# Fitting a nanobody to a mixed patch on kynurenine formamidase

How does a small binder hold a surface that is greasy in one spot and charged in the next? Oily side chains need close, water-free contact, while acids and exposed backbone need polar partners. A loop that serves one neighbour can easily spoil the fit of another.

The target is a bacterial kynurenine formamidase, an enzyme of tryptophan breakdown. The binder is a nanobody, a single antibody domain that reaches its target mainly through three loops. Every structure and outcome here is computed; none has been tested at the bench.

Target sequence: MIKDISLSVSPEMIVWPNDPLVKIEQKISIKDGAPCNVSNLEMGVHTGTHIDAPFHFIDDGKKIEELNLDTLIGLCYVVAIESENYIKKEHLSKIDFNKYKRILFKTKNSLFYAEAKFNEKFISLSLEATNFLIENKVELIGIDYLSVEGFNSDGTVHREILKNNLVILEGINLIEIEEGEYELICLPLKLVGTDGSPARAILRNI

Starting binder, the first reference: DVQLVESGGGLVQPGGSLRLSCAASESILSKYLIAWYRQGPGEQRELVAVIFIDDKTGYADSVKGRFTISRDNAKNMVYLLMSNLRPEDTAVYYCNRRRREPWGQGTQVTVSS

Predicted starting complex, target first:
């Protein structure tokens, strides 16, 4: 059974402050007498469910089309975090890092998608938790808001993750997902030369 | 703008049930995230339940397991089924597109023995 953990992309969706807004425009339509329907899409590459490439924070880092596909498909663990502000190192102690190299964080953030505006106080990774994940050879980190890193942070969390060649998956919706083991599939568009890409993220029960 | 009209409130005994309805002025309700909010006396409006564009649902901790949000696109309606009601559920209930102005008039739910 497939569980879609992607955000719907729509003009009303929340984006990171000052990021490009989503525009979806039907250019021609069957209802207007055309032989087909064709739409244009304008959106940022870090909007909705998306993957960050190292190039996002590291100027000579890998670009989105250079990511290892083997990292983007495979066994993952969804960990439920009961915190009001940070994912801390102690929240990670129960994870079997010998088995799981892809970790998805389920927090209260999923409900924040129902707010009118971007929530600046979303739950994010602490630096200590970030370093712990890197030390345990995690290959992919996902979170249920638009960033793994706090709104007022200086980019250190992203840099530590991306310079160590971990994949960042942001903007997933885990509201109907229970803690546990799944197979993750999260493939970005094969965009040439970009710092990120929208992706369709799904979980399969094992 | 899509206007939303709440109905179905009333007086109910503790442990009882009610179904609230949210009717849209246009037949495009399936294109929006819709949520129910409630406001008790002297309180701020709080999120109760949400239904996303793709029909995923979420609930505040205080109502999980007791309330169910659903959507009927054919009838252009969103519902909130409230079961095992408690006195603390007493509030005016509103449906809305993510806390956007203007709010409807709401529908009063009173749980009283």
């Amino acid at each position: 059974m497939i569980k879609d953990i992607s955000l719907s992309v729509s003009p009303e969706m929340i984006v990171w402050p000052n990021d490009p807004l989503v525009k979806i425009e039907q250019k021609i339509s069957i209802k207007d007498g055309a032989p087909c329907n064709v739409s244009n899409l304008e959106m940022g590459v870090h909007t909705g469910t998306h993957i960050d490439a190292p190039f996002h924070f590291i100027d000579d880092g890998k670009k989105i089309e250079e990511l290892n596909l083997d990292t983007l498909i495979g066994l993952c663990y969804v960990v439920a975090i009961e915190s009001e502000n940070y994912i801390k190192k102690e929240h990670l102690s129960k994870i079997d890092f010998n088995k799981y190299k892809r970790i998805l964080f389920k927090t209260k953030n999923s409900l924040f998608y129902a707010e009118a505006k971007f929530n600046e106080k979303f739950i994010s990774l602490s630096l200590e938790a970030t370093n712990f994940l890197i030390e345990n050879k995690v290959e992919l980190i996902g979170i249920d808001y638009l960033s793994v890193e706090g709104f007022n942070s200086d980019g250190t969390v992203h840099r530590e993750i991306l310079k160590n060649n971990l994949v960042i998956l942001e903007g997933i919706n885990l509201i109907e997902i229970e803690e546990g083991e799944y197979e993750l599939i999260c493939l970005p568009l094969k965009l040439v030369g970009t710092d990120g890409s929208p992706a369709r993220a799904i979980l399969r029960n094992i | 703008d899509v206007q939303l009209v709440e109905s179905g409130g009333g007086l109910v005994q503790p442990g009882g049930s009610l179904r609230l309805s949210c009717a849209a002025s246009e037949s495009i309700l399936s294109k929006y995230l819709i949520a129910w909010y409630r406001q008790g006396p002297g309180e701020q409006r709080e999120l109760v339940a949400v239904i996303f564009i793709d029909d995923k649902t979420g609930y505040a901790d205080s109502v999980k397991g007791r309330f169910t949000i659903s959507r009927d696109n054919a009838k252009n309606m969103v519902y909130l089924l409230m079961s095992n009601l408690r006195p603390e559920d007493t509030a005016v209930y509103y449906c809305n597109r993510r806390r956007r102005e203007p709010w409807g008039q709401g529908t009063q739910v009173t749980v009283s023995s």

Numbers simply count along each chain as shown, not by an antibody scheme. In the starting model, the binder's Phe52 lies against the target's Tyr113 and Ile175, Leu47 against Leu111, and Leu33 and Val50 against Ala114. Around this greasy centre, the binder's Lys56 reaches Asp4 and Glu176, Arg97 pairs with Glu12, and Arg98 bonds to the backbone of Glu12. Each variant below is compared with the reference, which changes only when a variant is predicted to be better.

## First contacts: the three loops

Say whether Tyr32His/Leu33Met/Phe52Leu/Gly58Val hurts or helps the binder's predicted binding to the target.

Prediction: Hurts, by a large margin. The reference stays.

In the reference, Tyr32 and Leu33 in the first loop rest on the target's Glu12 and Ala114. In the second loop, Phe52 covers Tyr113 and Ile175, and Gly58 only grazes Leu111 and Ile175. The model finds no reliable placement for the variant, so its new contacts are unknown. Four swaps arrive together, and this result cannot say which does the damage.

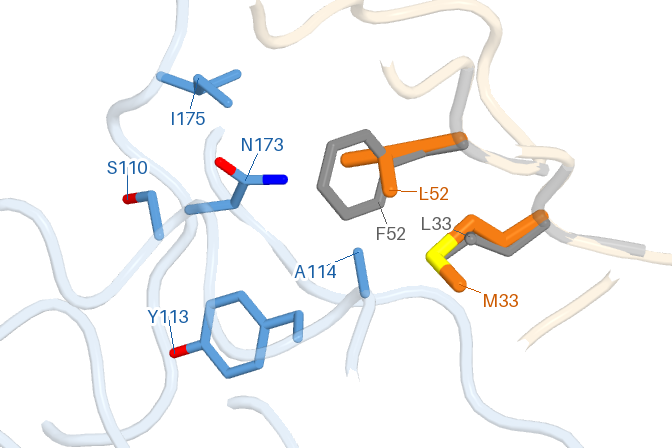
Close-up of Phe52Leu and Leu33Met, the variant laid onto the reference's pose, with old side chains gray, new ones orange, and target residues Ser110, Tyr113, Ala114, Asn173 and Ile175 blue. Here and below, any dashes link polar atoms that lie close in one sampled model; only those that persist from model to model count as bonds in the text.

I hope you don't mind my asking, but does Glu101Asp reduce how well the binder is expected to hold onto the target?

Prediction: Yes, the hold is reduced. The reference stays.

Glu101 sits in the third loop and has no steady contact with the target. Aspartate keeps the negative charge on a shorter side chain, yet the variant's pose is no longer dependable. The contacts do not explain the loss; an effect on the loop's own shape is possible, but not shown.

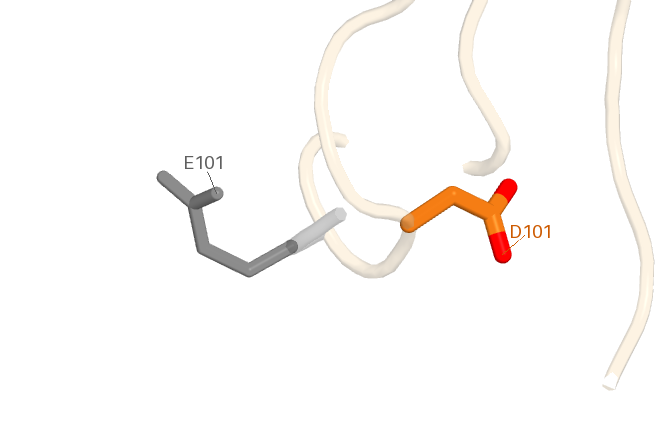
Close-up of Glu101Asp, with no target residue near enough to be drawn.

Characterise the predicted binding outcome of Arg98Gln.

Prediction: Unchanged binding. The reference stays.

Arg98, in the third loop, bonds through its side chain to the backbone of the target's Glu12, lies over Ala114 and Glu115, and shares a backbone-to-backbone bond with Ala116. Gln98 instead bonds through its side chain to the backbone of Tyr113 and Glu115 and rests on Ala116. Elsewhere, the binder's Asp61 gains a salt bridge with the target's Lys108. Glutamine is uncharged but still polar, which probably lets it trade one set of backbone partners for another.

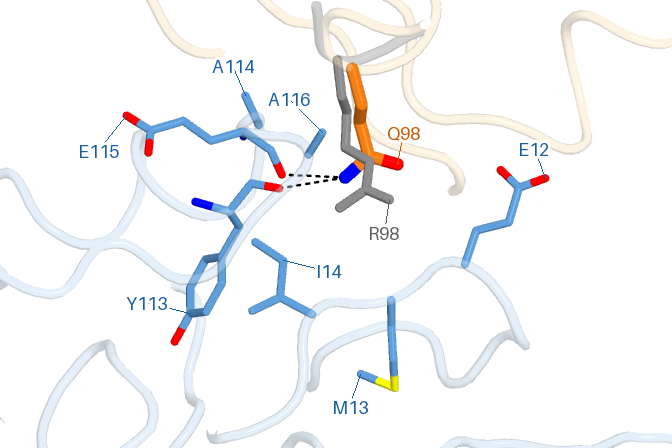
Close-up of Arg98Gln, with target residues Glu12, Met13, Ile14, Tyr113, Ala114, Glu115 and Ala116.

## The second loop at position 58, and the first loop

Could you give me your best estimate of whether Gly58Ser strengthens, weakens or preserves predicted binding to the target?

Prediction: Weakens, by this estimate, and heavily. The reference stays.

Gly58 lies in the second loop, brushing the target's Leu111 and Ile175. With serine there, the model no longer settles on a trustworthy pose. Glycine has no side chain, so a likely reason is that even serine's small one takes up room the interface needs.

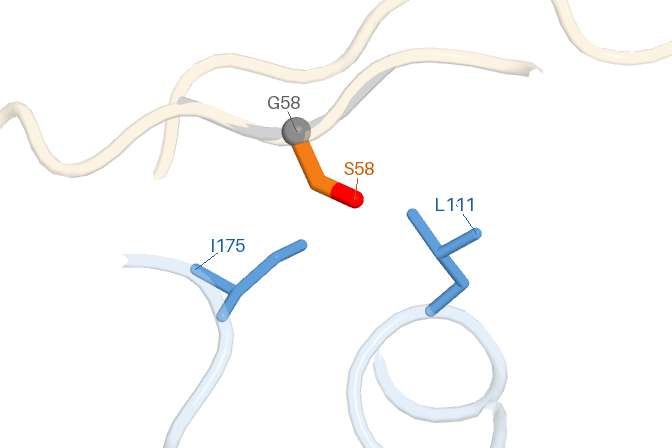
Close-up of Gly58Ser, the variant laid onto the reference's pose, with target residues Leu111 and Ile175.

How would predicted binding to the target shift if the binder took on Gly58Asp?

Prediction: It would likely weaken, and by a lot. The reference stays.

The same light touch on Leu111 and Ile175 is at stake, and again no firm pose emerges. Aspartate is bulkier than glycine and brings a negative charge towards two greasy target residues, a poor match that may add to the crowding.

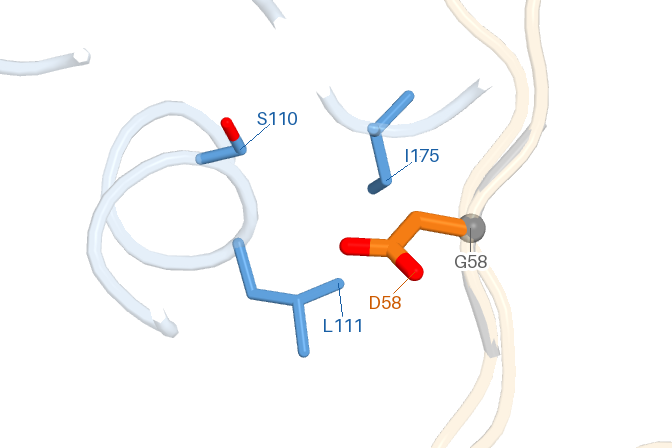
Close-up of Gly58Asp, the variant laid onto the reference's pose, with target residues Ser110, Leu111 and Ile175.

Is Ile28Pro tolerated without loss of predicted affinity?

Prediction: Yes, tolerated with affinity unchanged. The reference stays.

Ile28 is in the first loop and makes no lasting contact with the target; neither does Pro28. With no contact to lose, the flat result is unsurprising.

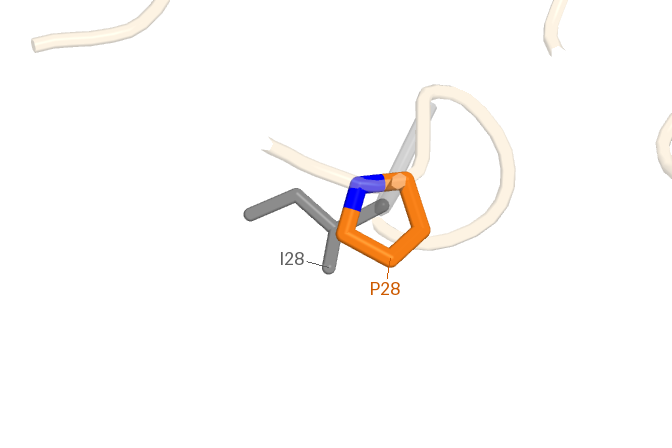
Close-up of Ile28Pro, with no target residue near enough to be drawn.

## The second loop, from Phe52 to Gly58

Say whether Phe52Tyr hurts or helps the binder's predicted binding to the target.

Prediction: Hurts, and severely. The reference stays.

Phe52 lies against the target's Tyr113 and Ile175. Tyrosine keeps the aromatic ring and adds a hydroxyl group, but the variant's pose cannot be trusted. The likely problem is that extra polar group, which needs both space and a partner in a mostly greasy spot.

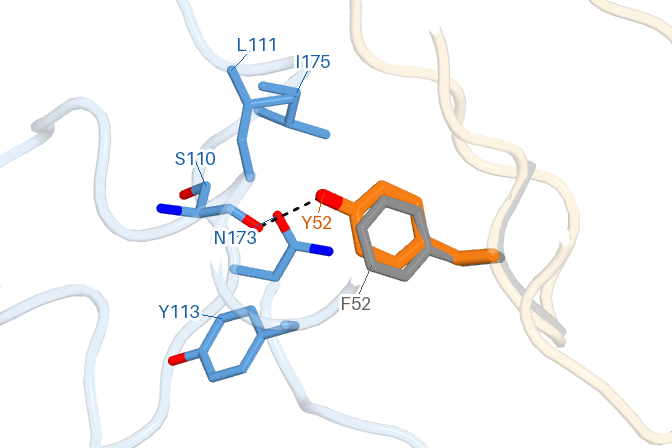
Close-up of Phe52Tyr, with target residues Ser110, Leu111, Tyr113, Asn173 and Ile175.

I hope you don't mind my asking, but does Phe52Ile reduce how well the binder is expected to hold onto the target?

Prediction: Yes, the hold is greatly reduced. The reference stays.

Isoleucine is as greasy as this place seems to ask, yet the pose is lost once more. It is smaller than phenylalanine and has no ring, so it probably covers Tyr113 and Ile175 less well. Greasiness alone does not appear to be enough.

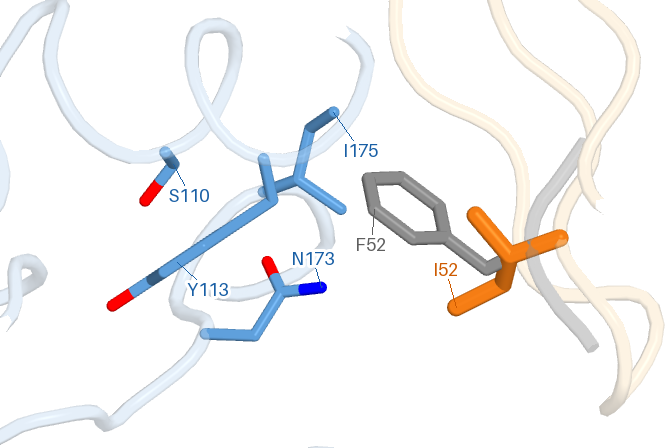
Close-up of Phe52Ile, with target residues Ser110, Tyr113, Asn173 and Ile175.

Characterise the predicted binding outcome of Thr57Ala.

Prediction: Unchanged binding. The reference stays.

Thr57 holds the target's Glu176 through a hydrogen bond made by its own backbone. Ala57 makes the same bond. Because the side chain is not the part doing the holding, trimming it plausibly costs little.

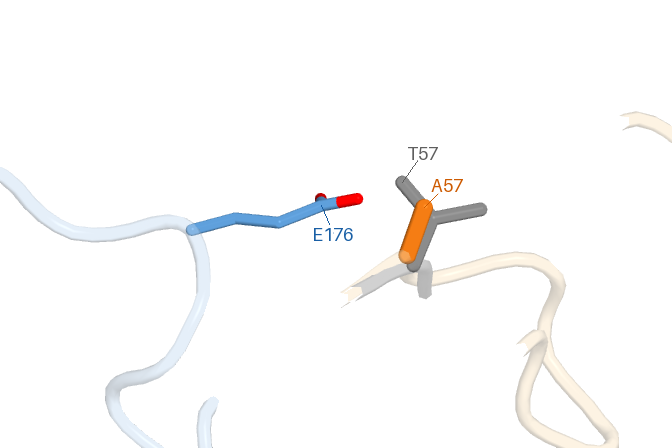
Close-up of Thr57Ala, with target residue Glu176.

Could you give me your best estimate of whether Gly58Ala strengthens, weakens or preserves predicted binding to the target?

Prediction: Weakens, by this estimate, and again by a large step. The reference stays.

Alanine is the smallest possible addition here: one methyl group, neither polar nor charged. Still, the model offers no dependable pose beside Leu111 and Ile175. Alongside the serine and aspartate variants, this suggests that the trouble is the presence of any side chain, rather than its chemistry.

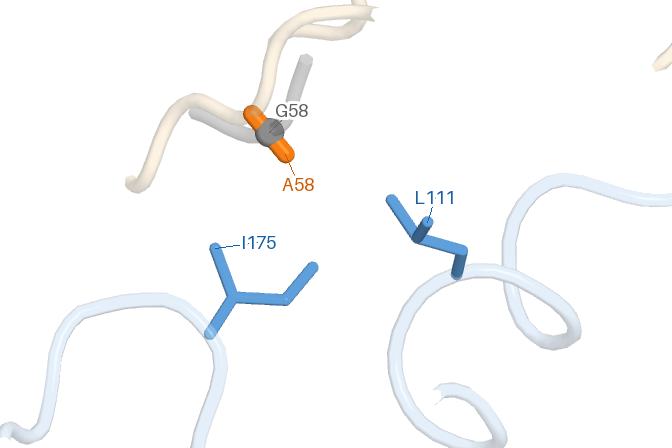
Close-up of Gly58Ala, with target residues Leu111 and Ile175.

## The third loop and the Ser8 edge

How would predicted binding to the target shift if the binder took on Arg97Lys?

Prediction: It would probably not shift. The reference stays.

Arg97, in the third loop, forms a salt bridge with the target's Glu12. Lys97 has the same charge but no steady contact. Meanwhile the neighbouring Arg98 bonds to the backbone of Ala116 and rests against that residue, which may make up for the lost bridge.

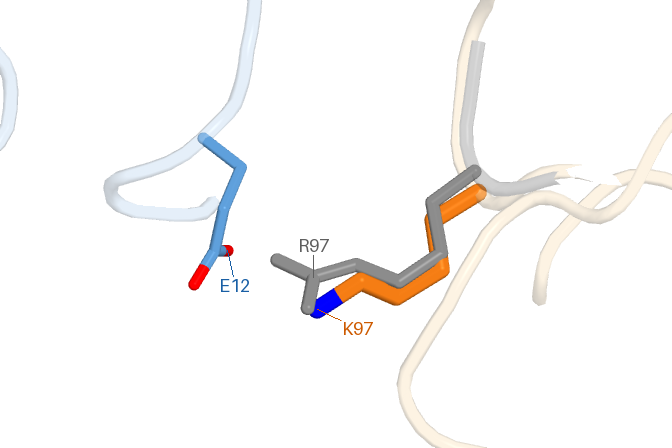
Close-up of Arg97Lys, with target residue Glu12.

Is Ile53Asp tolerated without loss of predicted affinity?

Prediction: Yes, and affinity even improves. Asp53 is carried forward in the new reference.

Ile53, in the second loop, leans on the target's Ser8, a polar residue that offers a greasy side chain little. Asp53 forms a hydrogen bond with Ser8 instead, probably a better match in polarity. Asp61 also gains a salt bridge with Lys108, and Arg98 now rests on Ala116. Similar gains appear in earlier variants that are predicted level with the reference, so the bond to Ser8 is the more distinctive change.

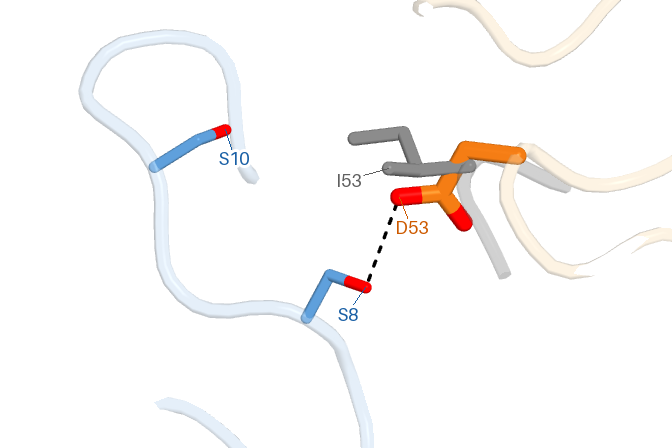
Close-up of Ile53Asp, with target residues Ser8 and Ser10.

Say whether Arg99Gly hurts or helps the binder's predicted binding to the target.

Prediction: Helps. Gly99 joins Asp53 in the new reference.

Arg99, in the third loop, has only a faint touch on the target's Glu115 and Ala116. Gly99 touches Ala114 and Ala116 just as faintly. The contacts hardly account for the gain; one possibility is that removing a long, charged side chain with little to hold relieves crowding.

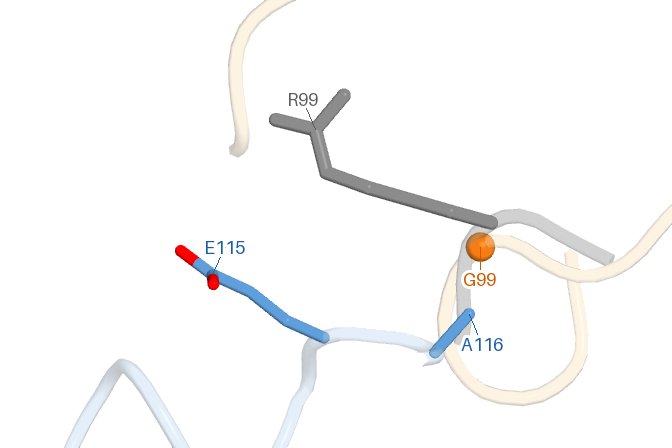
Close-up of Arg99Gly, with target residues Glu115 and Ala116.

I hope you don't mind my asking, but does Arg98Gln, now made beside Asp53 and Gly99, reduce how well the binder is expected to hold onto the target?

Prediction: No, the hold is unaffected. The reference stays, with Arg98.

Gln98 again gives up the side-chain bond to Glu12's backbone and bonds to the backbone of Tyr113 and Glu115. This time it also keeps the backbone-to-backbone bond with Ala116, and lies on Ala114. The binder's Arg100 picks up a bond to the backbone of Glu12. As before, one polar arrangement seems to stand in for another.

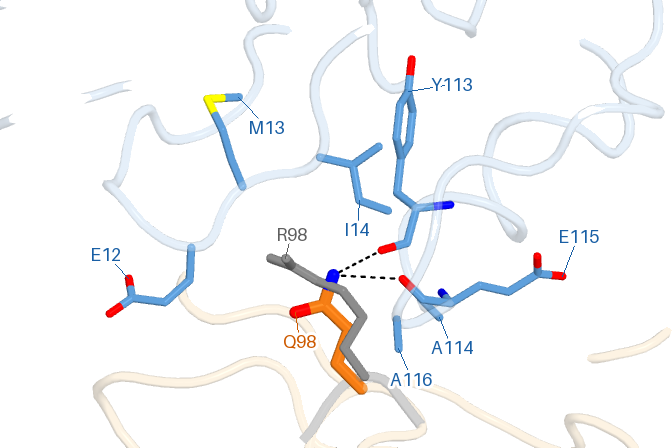
Close-up of Arg98Gln beside Asp53 and Gly99, with target residues Glu12, Met13, Ile14, Tyr113, Ala114, Glu115 and Ala116.

## Swaps spread across the loops

Characterise the predicted binding outcome of Tyr32Leu/Leu33Met/Gly58Ser/Arg98Tyr.

Prediction: Badly impaired binding. The reference stays.

Here the binder settles in a different place on the target. Leu32 only skims Glu82, Met33 meets Glu82 and Lys108, and Tyr98 moves to Lys106, Thr107 and Ile175. The old hold on Glu12, Ala114 and Ala116 through these positions is gone. Gly58Ser is heavily harmful alone in the starting design and may contribute, but the four swaps cannot be separated here.

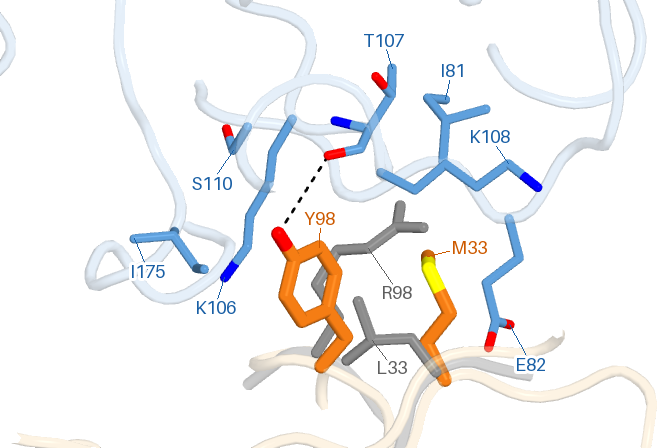
Close-up of Arg98Tyr and Leu33Met, the old binder laid onto the new pose, with target residues Ile81, Glu82, Lys106, Thr107, Lys108, Ser110 and Ile175.

Could you give me your best estimate of whether Phe52Leu/Tyr59Asp/Arg98Leu/Arg100Tyr strengthens, weakens or preserves predicted binding to the target?

Prediction: Weakens, by this estimate, and drastically. The reference stays.

No reliable pose is found. In the reference, Phe52 covers Tyr113, Arg98 holds Glu12, Ala114, Glu115 and Ala116, and Tyr59 and Arg100 make only light contacts. Leucine, like the isoleucine tried earlier, lacks the ring at position 52. That may matter, but the blame cannot be divided among four swaps.

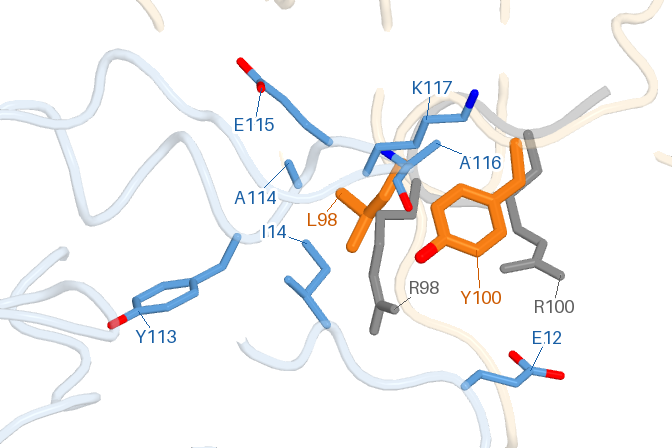
Close-up of Arg98Leu and Arg100Tyr, the variant laid onto the reference's pose, with target residues Glu12, Ile14, Tyr113, Ala114, Glu115, Ala116 and Lys117.

How would predicted binding to the target shift if the binder took on Ile28Pro/Leu33Ile/Thr57Ile/Arg98Gln?

Prediction: It would probably strengthen. All four swaps are carried forward with Asp53 and Gly99.

Pro28 still has no steady contact, Ile33 only lightly meets Tyr113 and Ala114, and Ile57 keeps the backbone bond to Glu176. Gln98 rests on Ala114, Glu115 and Ala116 and keeps its backbone bond with Ala116. Nearby, Tyr37 exchanges a bond to Ala114's backbone for one to Glu115, while Phe52 now also covers Ala114. Ile28Pro and Arg98Gln are each neutral alone in earlier variants, and the other two are never tried alone, so the gain belongs to the set.

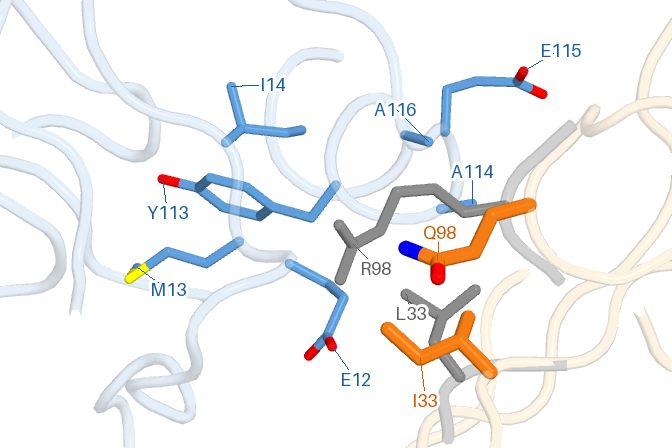
Close-up of Arg98Gln and Leu33Ile, with target residues Glu12, Met13, Ile14, Tyr113, Ala114, Glu115 and Ala116.

## What this target wants from a binder

That last variant is the overall best, predicted to be far better than the starting design, though its modelled interface is only moderately confident.

Final binder: DVQLVESGGGLVQPGGSLRLSCAASESPLSKYIIAWYRQGPGEQRELVAVIFDDDKIGYADSVKGRFTISRDNAKNMVYLLMSNLRPEDTAVYYCNRQGREPWGQGTQVTVSS

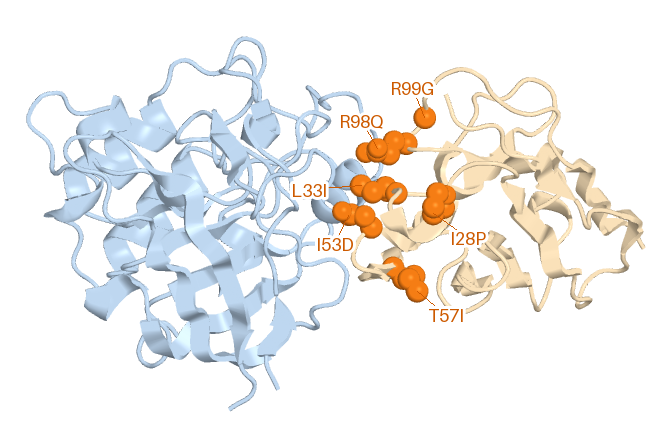
The whole final complex, with the target pale blue, the binder pale orange, and the side chains that differ from the start shown as orange spheres.

The predictions favor a greasy centre with a polar rim. At the centre, position 52 wants phenylalanine: tyrosine and isoleucine each fail alone, and leucine appears only in failing sets. Leu47 and Val50 sit on the target's Leu111 and Ala114 in the final model, but neither is ever varied. Position 58 should stay glycine, since serine, aspartate and alanine each cost a great deal.

At the rim, position 53 favors aspartate over isoleucine, facing Ser8. Lys56, also never varied, reaches Asp4 and Glu176, and Asp61 pairs with Lys108 although Glu82, a like charge, is close by. Position 57 holds Glu176 through its backbone, so alanine is as good as threonine there; isoleucine is seen only within the final set.

In the third loop, position 98 accepts arginine or glutamine. Tyrosine and leucine there occur only in failing sets, so their own effect is open. Position 97 accepts lysine for arginine, so the salt bridge to Glu12 looks dispensable. Glycine is favored over arginine at 99, and glutamate over aspartate at 101, for reasons the contacts leave unclear.

In the first loop, position 28 tolerates proline. Position 33 is unsettled: methionine appears in two failing sets and isoleucine in the improving one, never alone. Above all, the predictions advise against adding any side chain at 58 or giving up the plain aromatic ring at 52.